Computational optimization of a minibinder against a phage minor tail protein

Two neighbouring tryptophans on one helix are the most distinctive feature of the site studied here, which belongs to a minor tail protein, possibly to a single domain of it. The binder is a 65-residue helical minibinder. Its structures and its binding outcomes alike were computed; nothing was measured.

Target sequence: MTDNTRDVPFKKRDPLYQGIHHNIPWCIYQAPLNGVLNGYARIPHGHTIDVDQLEVHGGITYGGGESSGWIGFDTAHAGDLWDIDELRDRVGVHISEHGYWWHAQELSMRSGASWERTWTVDALKAEVFRLCDQIAAATDAKAGA

Starting design: SGLTNKERKEVIKILLKVLDGLMEAFQVVQNSKASEKKKRRIQRKIFNKMKAVSRVVNRLLMEPD

The tryptophans are Trp101 and Trp102 of the target. Their helix also presents His98, Gln105, Glu106 and Met109, while nearby loops and strands supply Phe10, Arg13, Tyr29, Pro32, Leu33, Asp74 and His77. In the starting model, binder residues Met23, Phe26, Phe47 and Met50 covered the tryptophan side. Arg44, Lys51 and Arg55 made polar contacts around it, and Asn58, Leu61 and Met62 reached the loops and strands. Each candidate below was compared with the running best at that point, which was replaced only when a candidate ranked above it.

1. The first candidate carried Phe26 to Tyr, in the binder's first helix. It was expected to leave binding as is, and the starting design was kept. Phe26 lay against target residues Trp101, Gln105 and Met109. Tyr26 kept all three contacts and added a hydrogen bond to Gln105. The likely reason for the small effect is that the aromatic ring was retained; the extra bond brought no predicted gain.

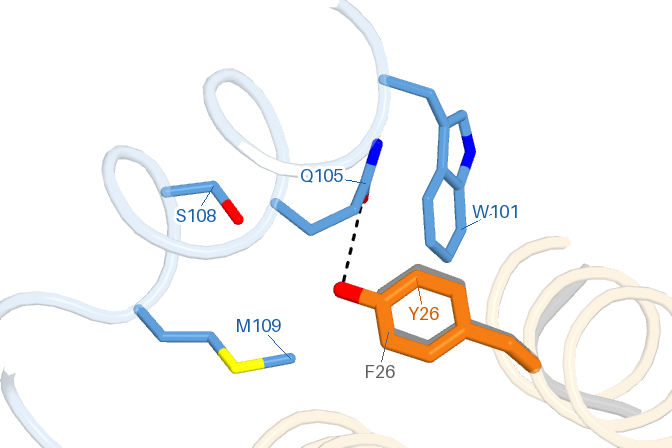
Close-up of Phe26 to Tyr, with the old side chain in gray, the new one in orange and target residues including Trp101, Gln105 and Met109 in blue. Only one of the repeated predictions is pictured each time, with dashes for its possible hydrogen bonds; only those that persist from model to model count as bonds in the text.

2. Flag on Phe26 to His combined with Arg59 to Ala: a possible no-op for affinity, by prediction. The running best stayed in place. His26 still touched Trp101 and hydrogen-bonded to Gln105, but lost Met109. Arg59, in the second helix, had bonded to the backbone of Thr61 and rested on Tyr62; Ala59 did neither. Binder residue Arg44 gained contact with Met109. Because the replacements came together, a small loss from one could have been hidden by the other.

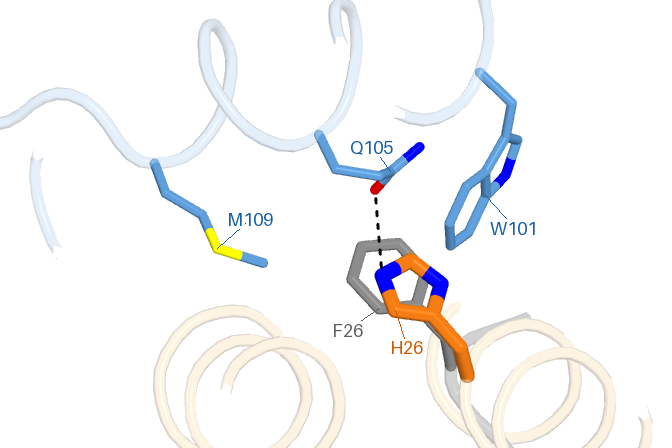
Close-up of Phe26 to His beside target residues Trp101, Gln105 and Met109.

3. Should Phe47 to Tyr be adopted, the prediction was that the target would be held more weakly, so it was not carried forward. Phe47, in the second helix, touched Trp101, Trp102, Gln105, Glu106 and Met109. Tyr47 kept every one of these and added hydrogen bonds to Glu106 and to the backbone of Trp102. Elsewhere, Leu16 lost its contact with target Leu33, while Arg55 gained a bond to the backbone of Ala76. The contacts do not clearly explain the decline.

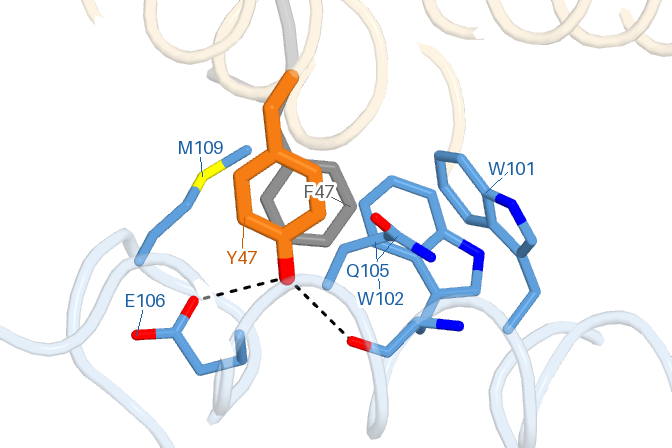
Close-up of Phe47 to Tyr against target residues Trp101, Trp102, Gln105, Glu106 and Met109.

4. In the Ile46 to Leu variant, predicted recognition of the target was intact, and the running best did not change. Residue 46 had no lasting contact with the target before or after the replacement. The two side chains are also similar in size and equally greasy, which probably accounts for the result. The one recorded loss was the contact between binder Leu16 and target Leu33.

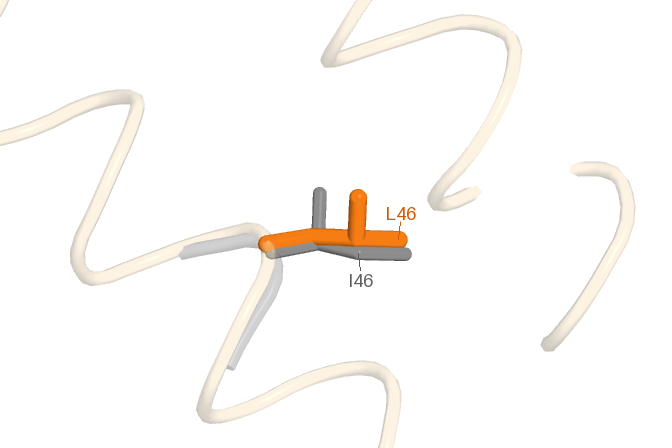
Close-up of Ile46 to Leu, with no target residue near enough to be drawn.

5. The pairing of Phe47 to Val with Leu61 to Phe was best thought of as a downgrade to predicted binding, and it was set aside. Val47 reached only Met109, leaving Trp101, Trp102, Gln105 and Glu106. Phe61 kept its backbone hydrogen bond to Arg13 and its contact with Pro32, but lost Leu33. The smaller side chain at 47 probably covered the tryptophans less well, though the pair does not show how much each replacement contributed.

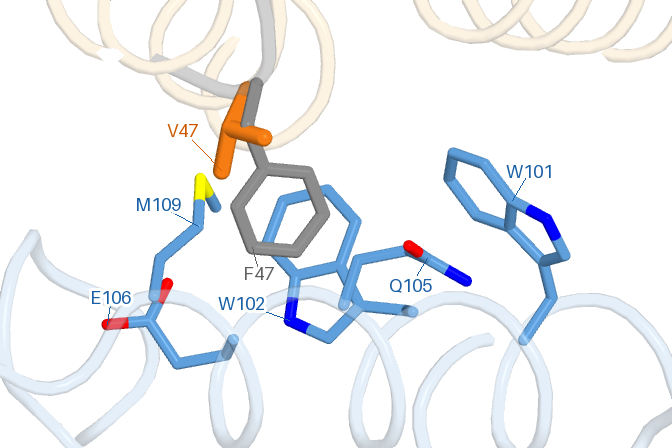
Close-up of Phe47 to Val near target residues Trp101, Trp102, Gln105, Glu106 and Met109.

6. Phe47 to Leu with Met62 to Val was worth a look because it was predicted to impair binding to the target severely; the starting design remained the running best. Leu47 touched Gln105 and Glu106 but neither tryptophan. Val62 kept Phe10, Arg13 and Pro32, yet lost Tyr29 and the backbone hydrogen bond to Arg13. Arg44 gained a salt bridge with Glu106, which evidently did not compensate. Reduced greasy contact at both positions is a plausible cause, but the two cannot be separated.

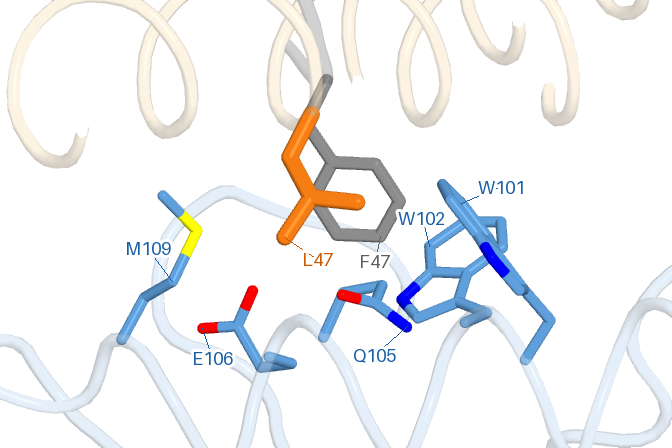
Close-up of Phe47 to Leu beside target residues Trp101, Trp102, Gln105, Glu106 and Met109.

7. Arg55 to Asn was expected to weaken binding, and it was not kept. Arg55, in the second helix, formed a salt bridge with Asp74, hydrogen-bonded to His77 and lay along Thr61. The shorter, uncharged Asn55 only grazed Asp74. The lost contacts are consistent with the decline, although this single variant could not show which of them mattered.

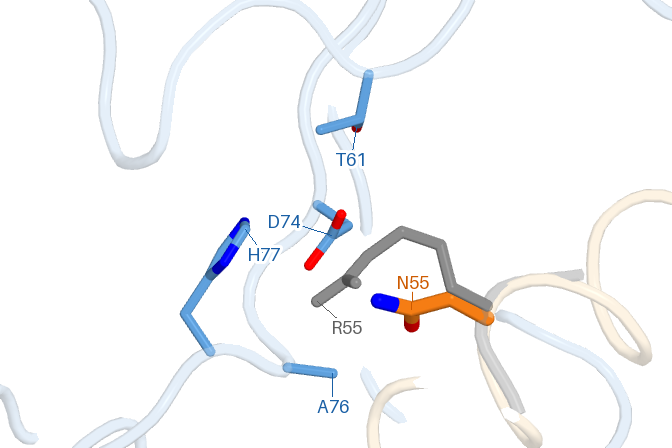
Close-up of Arg55 to Asn near target residues Thr61, Asp74, Ala76 and His77.

8. Flag on Asn58 to Asp: a possible affinity gain, by prediction. This candidate became the running best. Asn58 sat over Ala31, Pro32 and Leu33 and bonded to the backbone of Leu33. Asp58 kept all of that and added hydrogen bonds to Asn34, both side chain and backbone. Ser54 also bonded to Asn34, and Lys51 to the backbone of Asp80, while Arg55 lost its bond to His77. The added polar contacts with Asn34 offer a reasonable explanation.

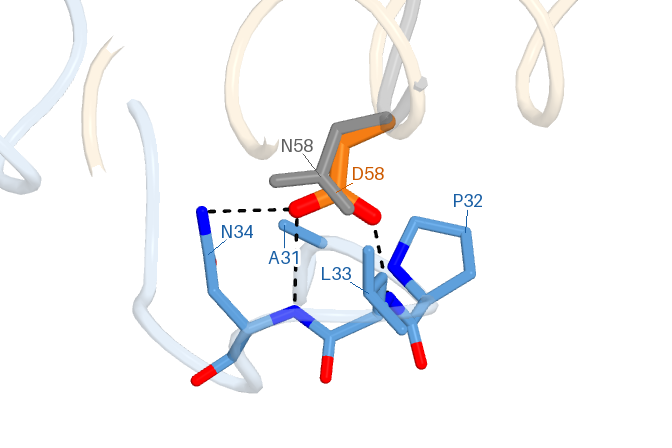
Close-up of Asn58 to Asp over target residues Ala31, Pro32, Leu33 and Asn34.

9. Should Arg55 to Ala be adopted, the target was predicted to be held equally tightly, so the Asp58 design stayed as the running best. In that design Arg55 paired with Asp74, bonded to the backbone of Ala76 and touched His77. Ala55 made only marginal contact with Asn34 and Asp74. Losing the salt bridge therefore carried no clear predicted cost here, which cautions against blaming its loss alone for the poorer result with Asn55.

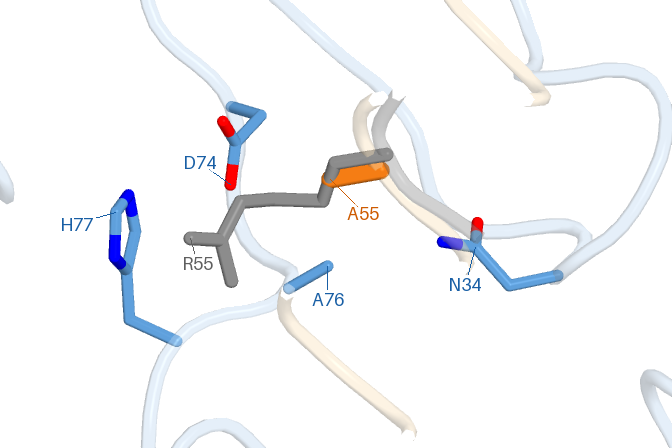
Close-up of Arg55 to Ala near target residues Asn34, Asp74, Ala76 and His77.

10. In the Arg44 to Gln variant, predicted recognition of the target was poorer, and the replacement was dropped. Arg44 had rested on Met109 and hydrogen-bonded to its backbone. Gln44 had only slight contact with Ala78 and Met109. Lys51 also lost its bond to the backbone of Asp80, although Leu16 regained Leu33. The shorter, uncharged side chain probably gave a weaker hold on this end of the target helix.

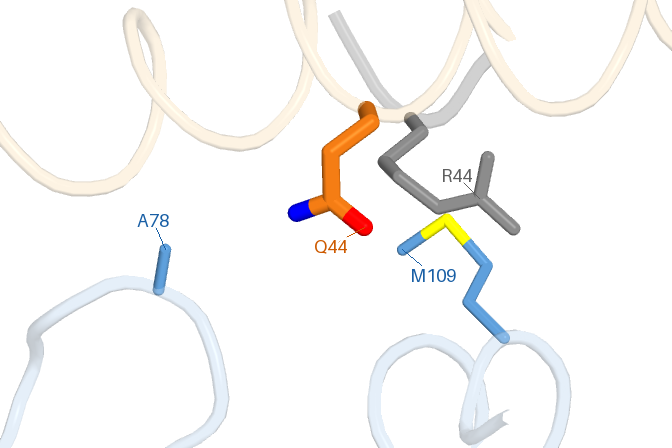
Close-up of Arg44 to Gln near target residues Ala78 and Met109.

11. Lys51 to Arg together with Arg55 to Glu was best thought of as a downgrade to predicted binding, leaving the running best unchanged. Arg51 kept the salt bridge with Glu106 but lost Lys51's bonds to the backbones of His77 and Asp80. Glu55 placed a negative charge close to the target's Asp74. Repulsion between those like charges is a likely contributor, but the replacement at 51 may also have mattered.

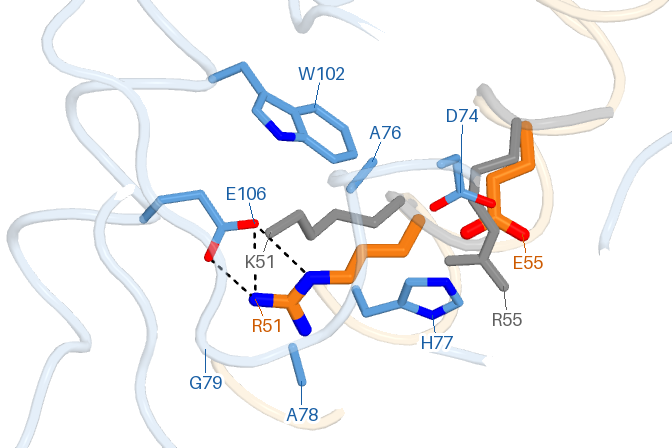
Close-up of Lys51 to Arg and Arg55 to Glu, with target residues including Asp74, His77, Trp102 and Glu106.

12. Met62 to Lys was worth a look because it was predicted to impair binding to the target severely, and it was not carried forward. Met62, near the end of the second helix, lay against Phe10, Arg13, Tyr29 and Pro32. Lys62 kept Phe10 and Pro32 and bonded to Tyr40, but lost Arg13 and Tyr29. A charged side chain probably suits this largely greasy patch poorly, and the new hydrogen bond was evidently not enough.

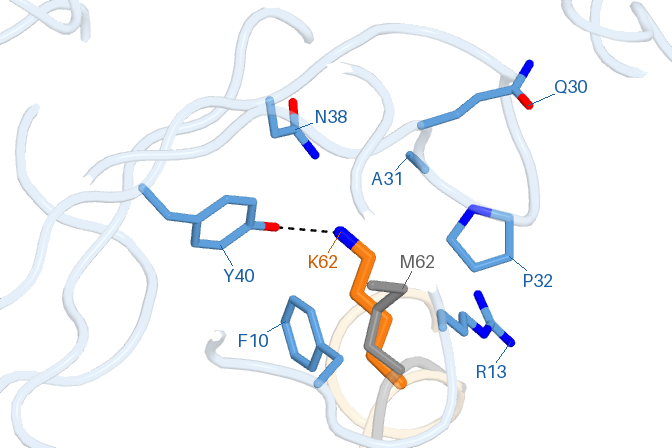
Close-up of Met62 to Lys, with target residues including Phe10, Arg13, Pro32 and Tyr40.

13. Asp58 to Asn with Leu61 to Gly was expected to weaken binding, so Asp58 and Leu61 were retained. Asn58 lost the bonds to Asn34 and the contact with Leu33. Gly61 kept the backbone hydrogen bond to Arg13 but, without a side chain, no longer covered Pro32. Both losses fit the decline, and this candidate does not divide it between them.

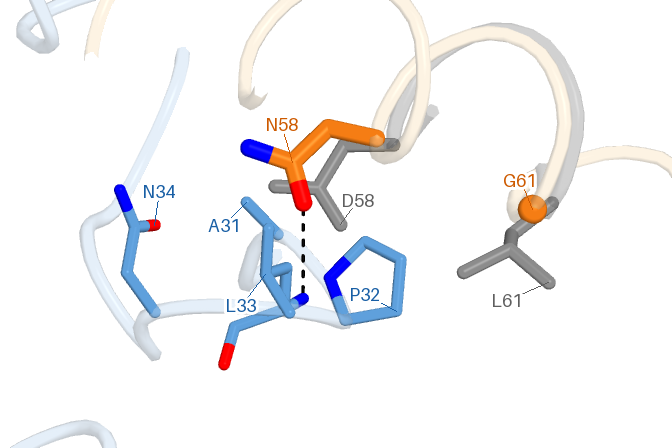
Close-up of Asp58 to Asn near target residues Ala31, Pro32, Leu33 and Asn34.

14. Flag on Met50 to Tyr: a possible no-op for affinity, by prediction, and the running best was kept. Met50, in the second helix, touched both tryptophans. Tyr50 did the same and added a hydrogen bond to His98. Leu16 regained Leu33, while Arg44 lost its contact with Met109. The position evidently accepted an aromatic ring, but the contacts do not show why the additions brought no predicted gain.

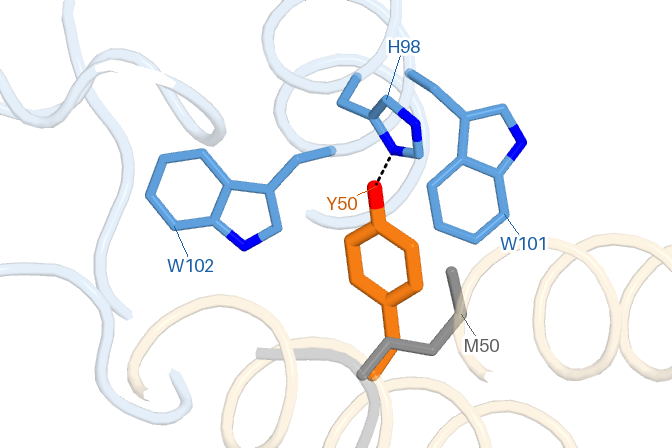
Close-up of Met50 to Tyr beside target residues His98, Trp101 and Trp102.

15. Should Phe26 to His and Asp65 to Trp be adopted together, the prediction was that the target would be held far more weakly. The running best was unchanged. His26 bonded to Gln105 and kept Met109, but lost Trp101. Asp65, the final residue, had made only slight contact with Lys12; Trp65 formed a backbone hydrogen bond to it. The lost contact with Trp101 may have contributed, but the contacts do not fully explain so large a drop, nor which replacement caused it.

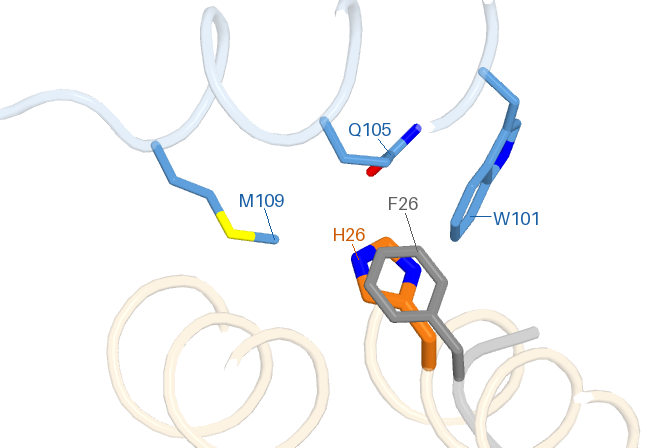
Close-up of Phe26 to His near target residues Trp101, Gln105 and Met109.

16. In the Ser54 to Tyr variant, predicted recognition of the target was poorer, and Ser54 was kept. This small residue of the second helix bonded to Asn34 and touched Trp102. Tyr54 touched Leu33, Asn34, His98 and Trp102 and bonded to His98, but gave up the bond to Asn34. Around it, Met50 lost Trp102, and Lys51 lost Ala76 and the backbone of Asp80. The larger side chain probably disturbed its neighbours' contacts.

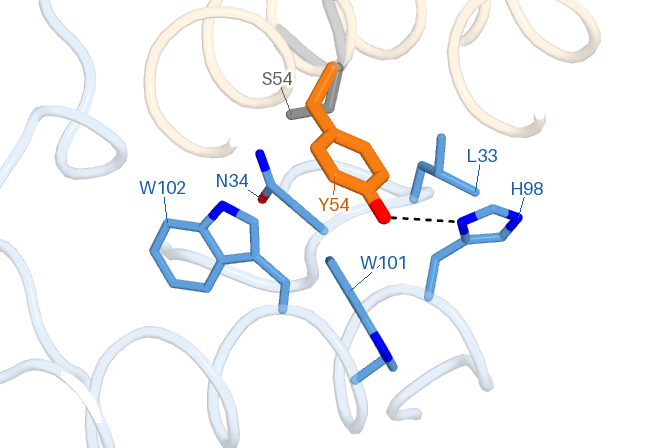
Close-up of Ser54 to Tyr, with target residues including Leu33, Asn34, His98 and Trp102.

17. Phe47 to Ala with Leu61 to Ile was best thought of as a downgrade to predicted binding, and neither replacement was kept. Ala47 had only a faint contact with Trp102, whereas Phe47 had touched five target residues. Ile61 preserved both the backbone hydrogen bond to Arg13 and the contact with Pro32. The small side chain at 47 probably left the tryptophans less covered, though a contribution from 61 cannot be excluded.

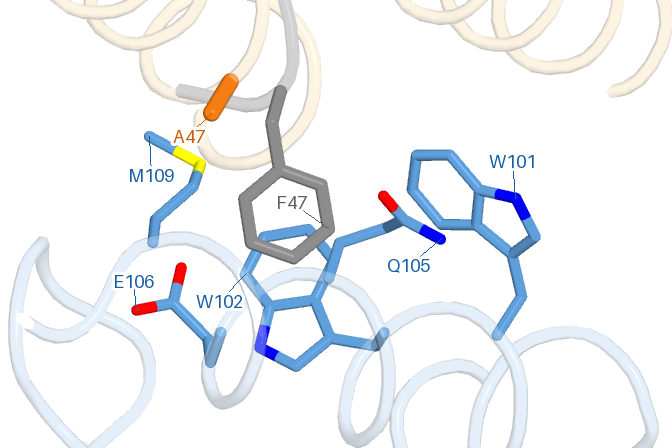
Close-up of Phe47 to Ala beside target residues Trp101, Trp102, Gln105, Glu106 and Met109.

18. Phe47 to Leu with Met50 to Phe was worth a look because it was predicted to improve binding to the target; it became the running best. Leu47 kept Trp101, Trp102, Gln105 and Glu106, losing only Met109. Phe50 held both tryptophans and added His98. In the first helix, Leu19 touched His98, Asp20 bonded to it, and Leu16 regained Leu33. An aromatic ring at 50 probably suits this aromatic surface, but the gain belongs to the pair, since neither replacement was tested alone here.

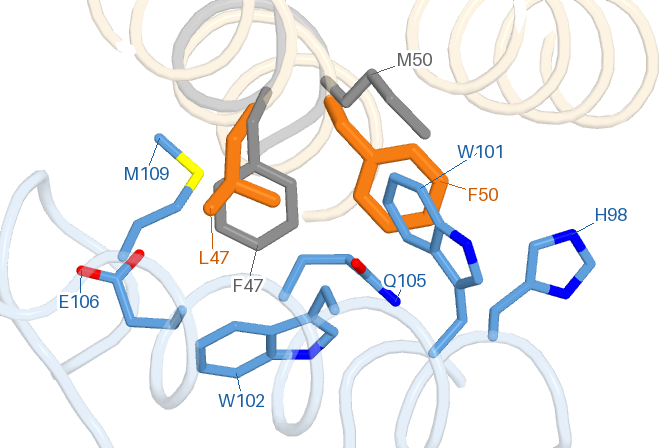
Close-up of Phe47 to Leu and Met50 to Phe, with target residues including His98, Trp101, Trp102 and Gln105.

19. Arg44 to Ile with Arg55 to Asn was expected to weaken binding, and the running best stood. Ile44 still touched Met109 but lost Arg44's salt bridge with Glu106 and its bond to the Met109 backbone. Asn55 bonded to Asn34 in place of Arg55's contacts with Asp74 and Ala76. Arg40 moved into contact with Met109, evidently without making up the difference. The lost charge pairing with Glu106 may have contributed, but the two replacements cannot be separated.

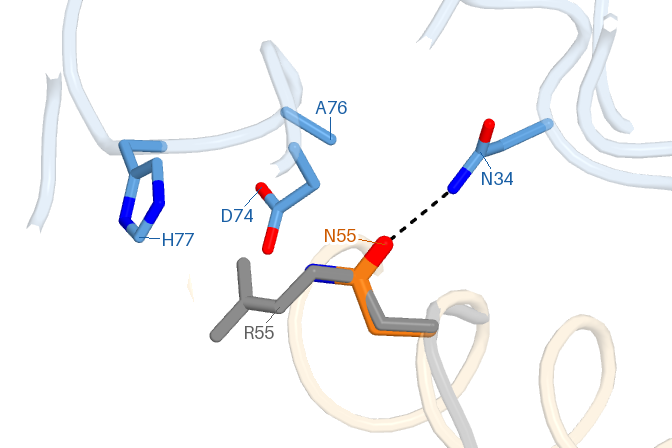
Close-up of Arg55 to Asn near target residues Asn34, Asp74, Ala76 and His77.

The overall best was the candidate carrying Asp58, Leu47 and Phe50, predicted to bind far better than the starting design.

Final design: SGLTNKERKEVIKILLKVLDGLMEAFQVVQNSKASEKKKRRIQRKILNKFKAVSRVVDRLLMEPD

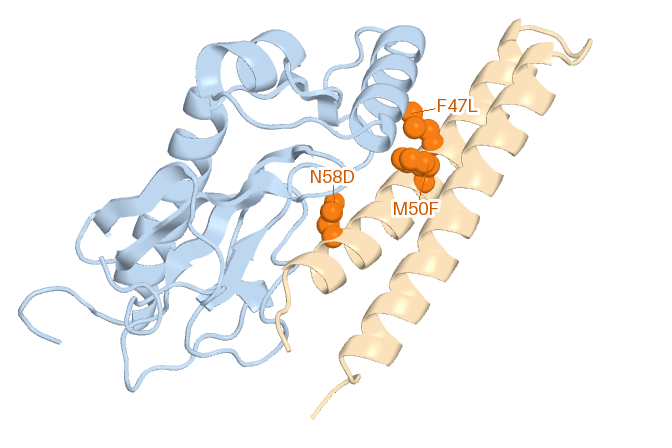
The whole final complex, with the target in pale blue, the binder in pale orange and the side chains that differ from the start as orange spheres.

What this target wants from a binder, as far as the predictions go, is a greasy, partly aromatic face against Trp101 and Trp102, framed by well-placed polar contacts. At binder position 26, Phe served well and Tyr was tolerated; His gave mixed results, always alongside another replacement. Position 47 was favored as Phe or, when paired with Phe50, as Leu. Tyr there was disfavored, as were the combinations containing Val or Ala. Position 50 accepted Met or Tyr, and Phe was part of the best pair.

Around that core, the predictions favored Arg at 44, reaching Glu106 and Met109, and Asp at 58, reaching Asn34 and the Leu33 backbone. They also favored a small Ser at 54 over Tyr. Position 62 called for a greasy side chain: Lys was strongly disfavored, and Val fared badly in a combination that does not isolate it. Leu61 is a cautious choice, since every replacement there came with another and ranked lower. Lys51 made several polar contacts, but it was never tested alone.

Position 55 calls for the most restraint. Ala matched Arg, Asn ranked lower alone and in combination, and Glu, close to Asp74, appeared only in a poorer pair. The salt bridge seen with Arg55 is therefore not clearly essential. More broadly, the predictions advise against leaving the tryptophans thinly covered, placing a charge in the patch around Phe10 and Pro32, or assuming that an added hydrogen bond will improve binding.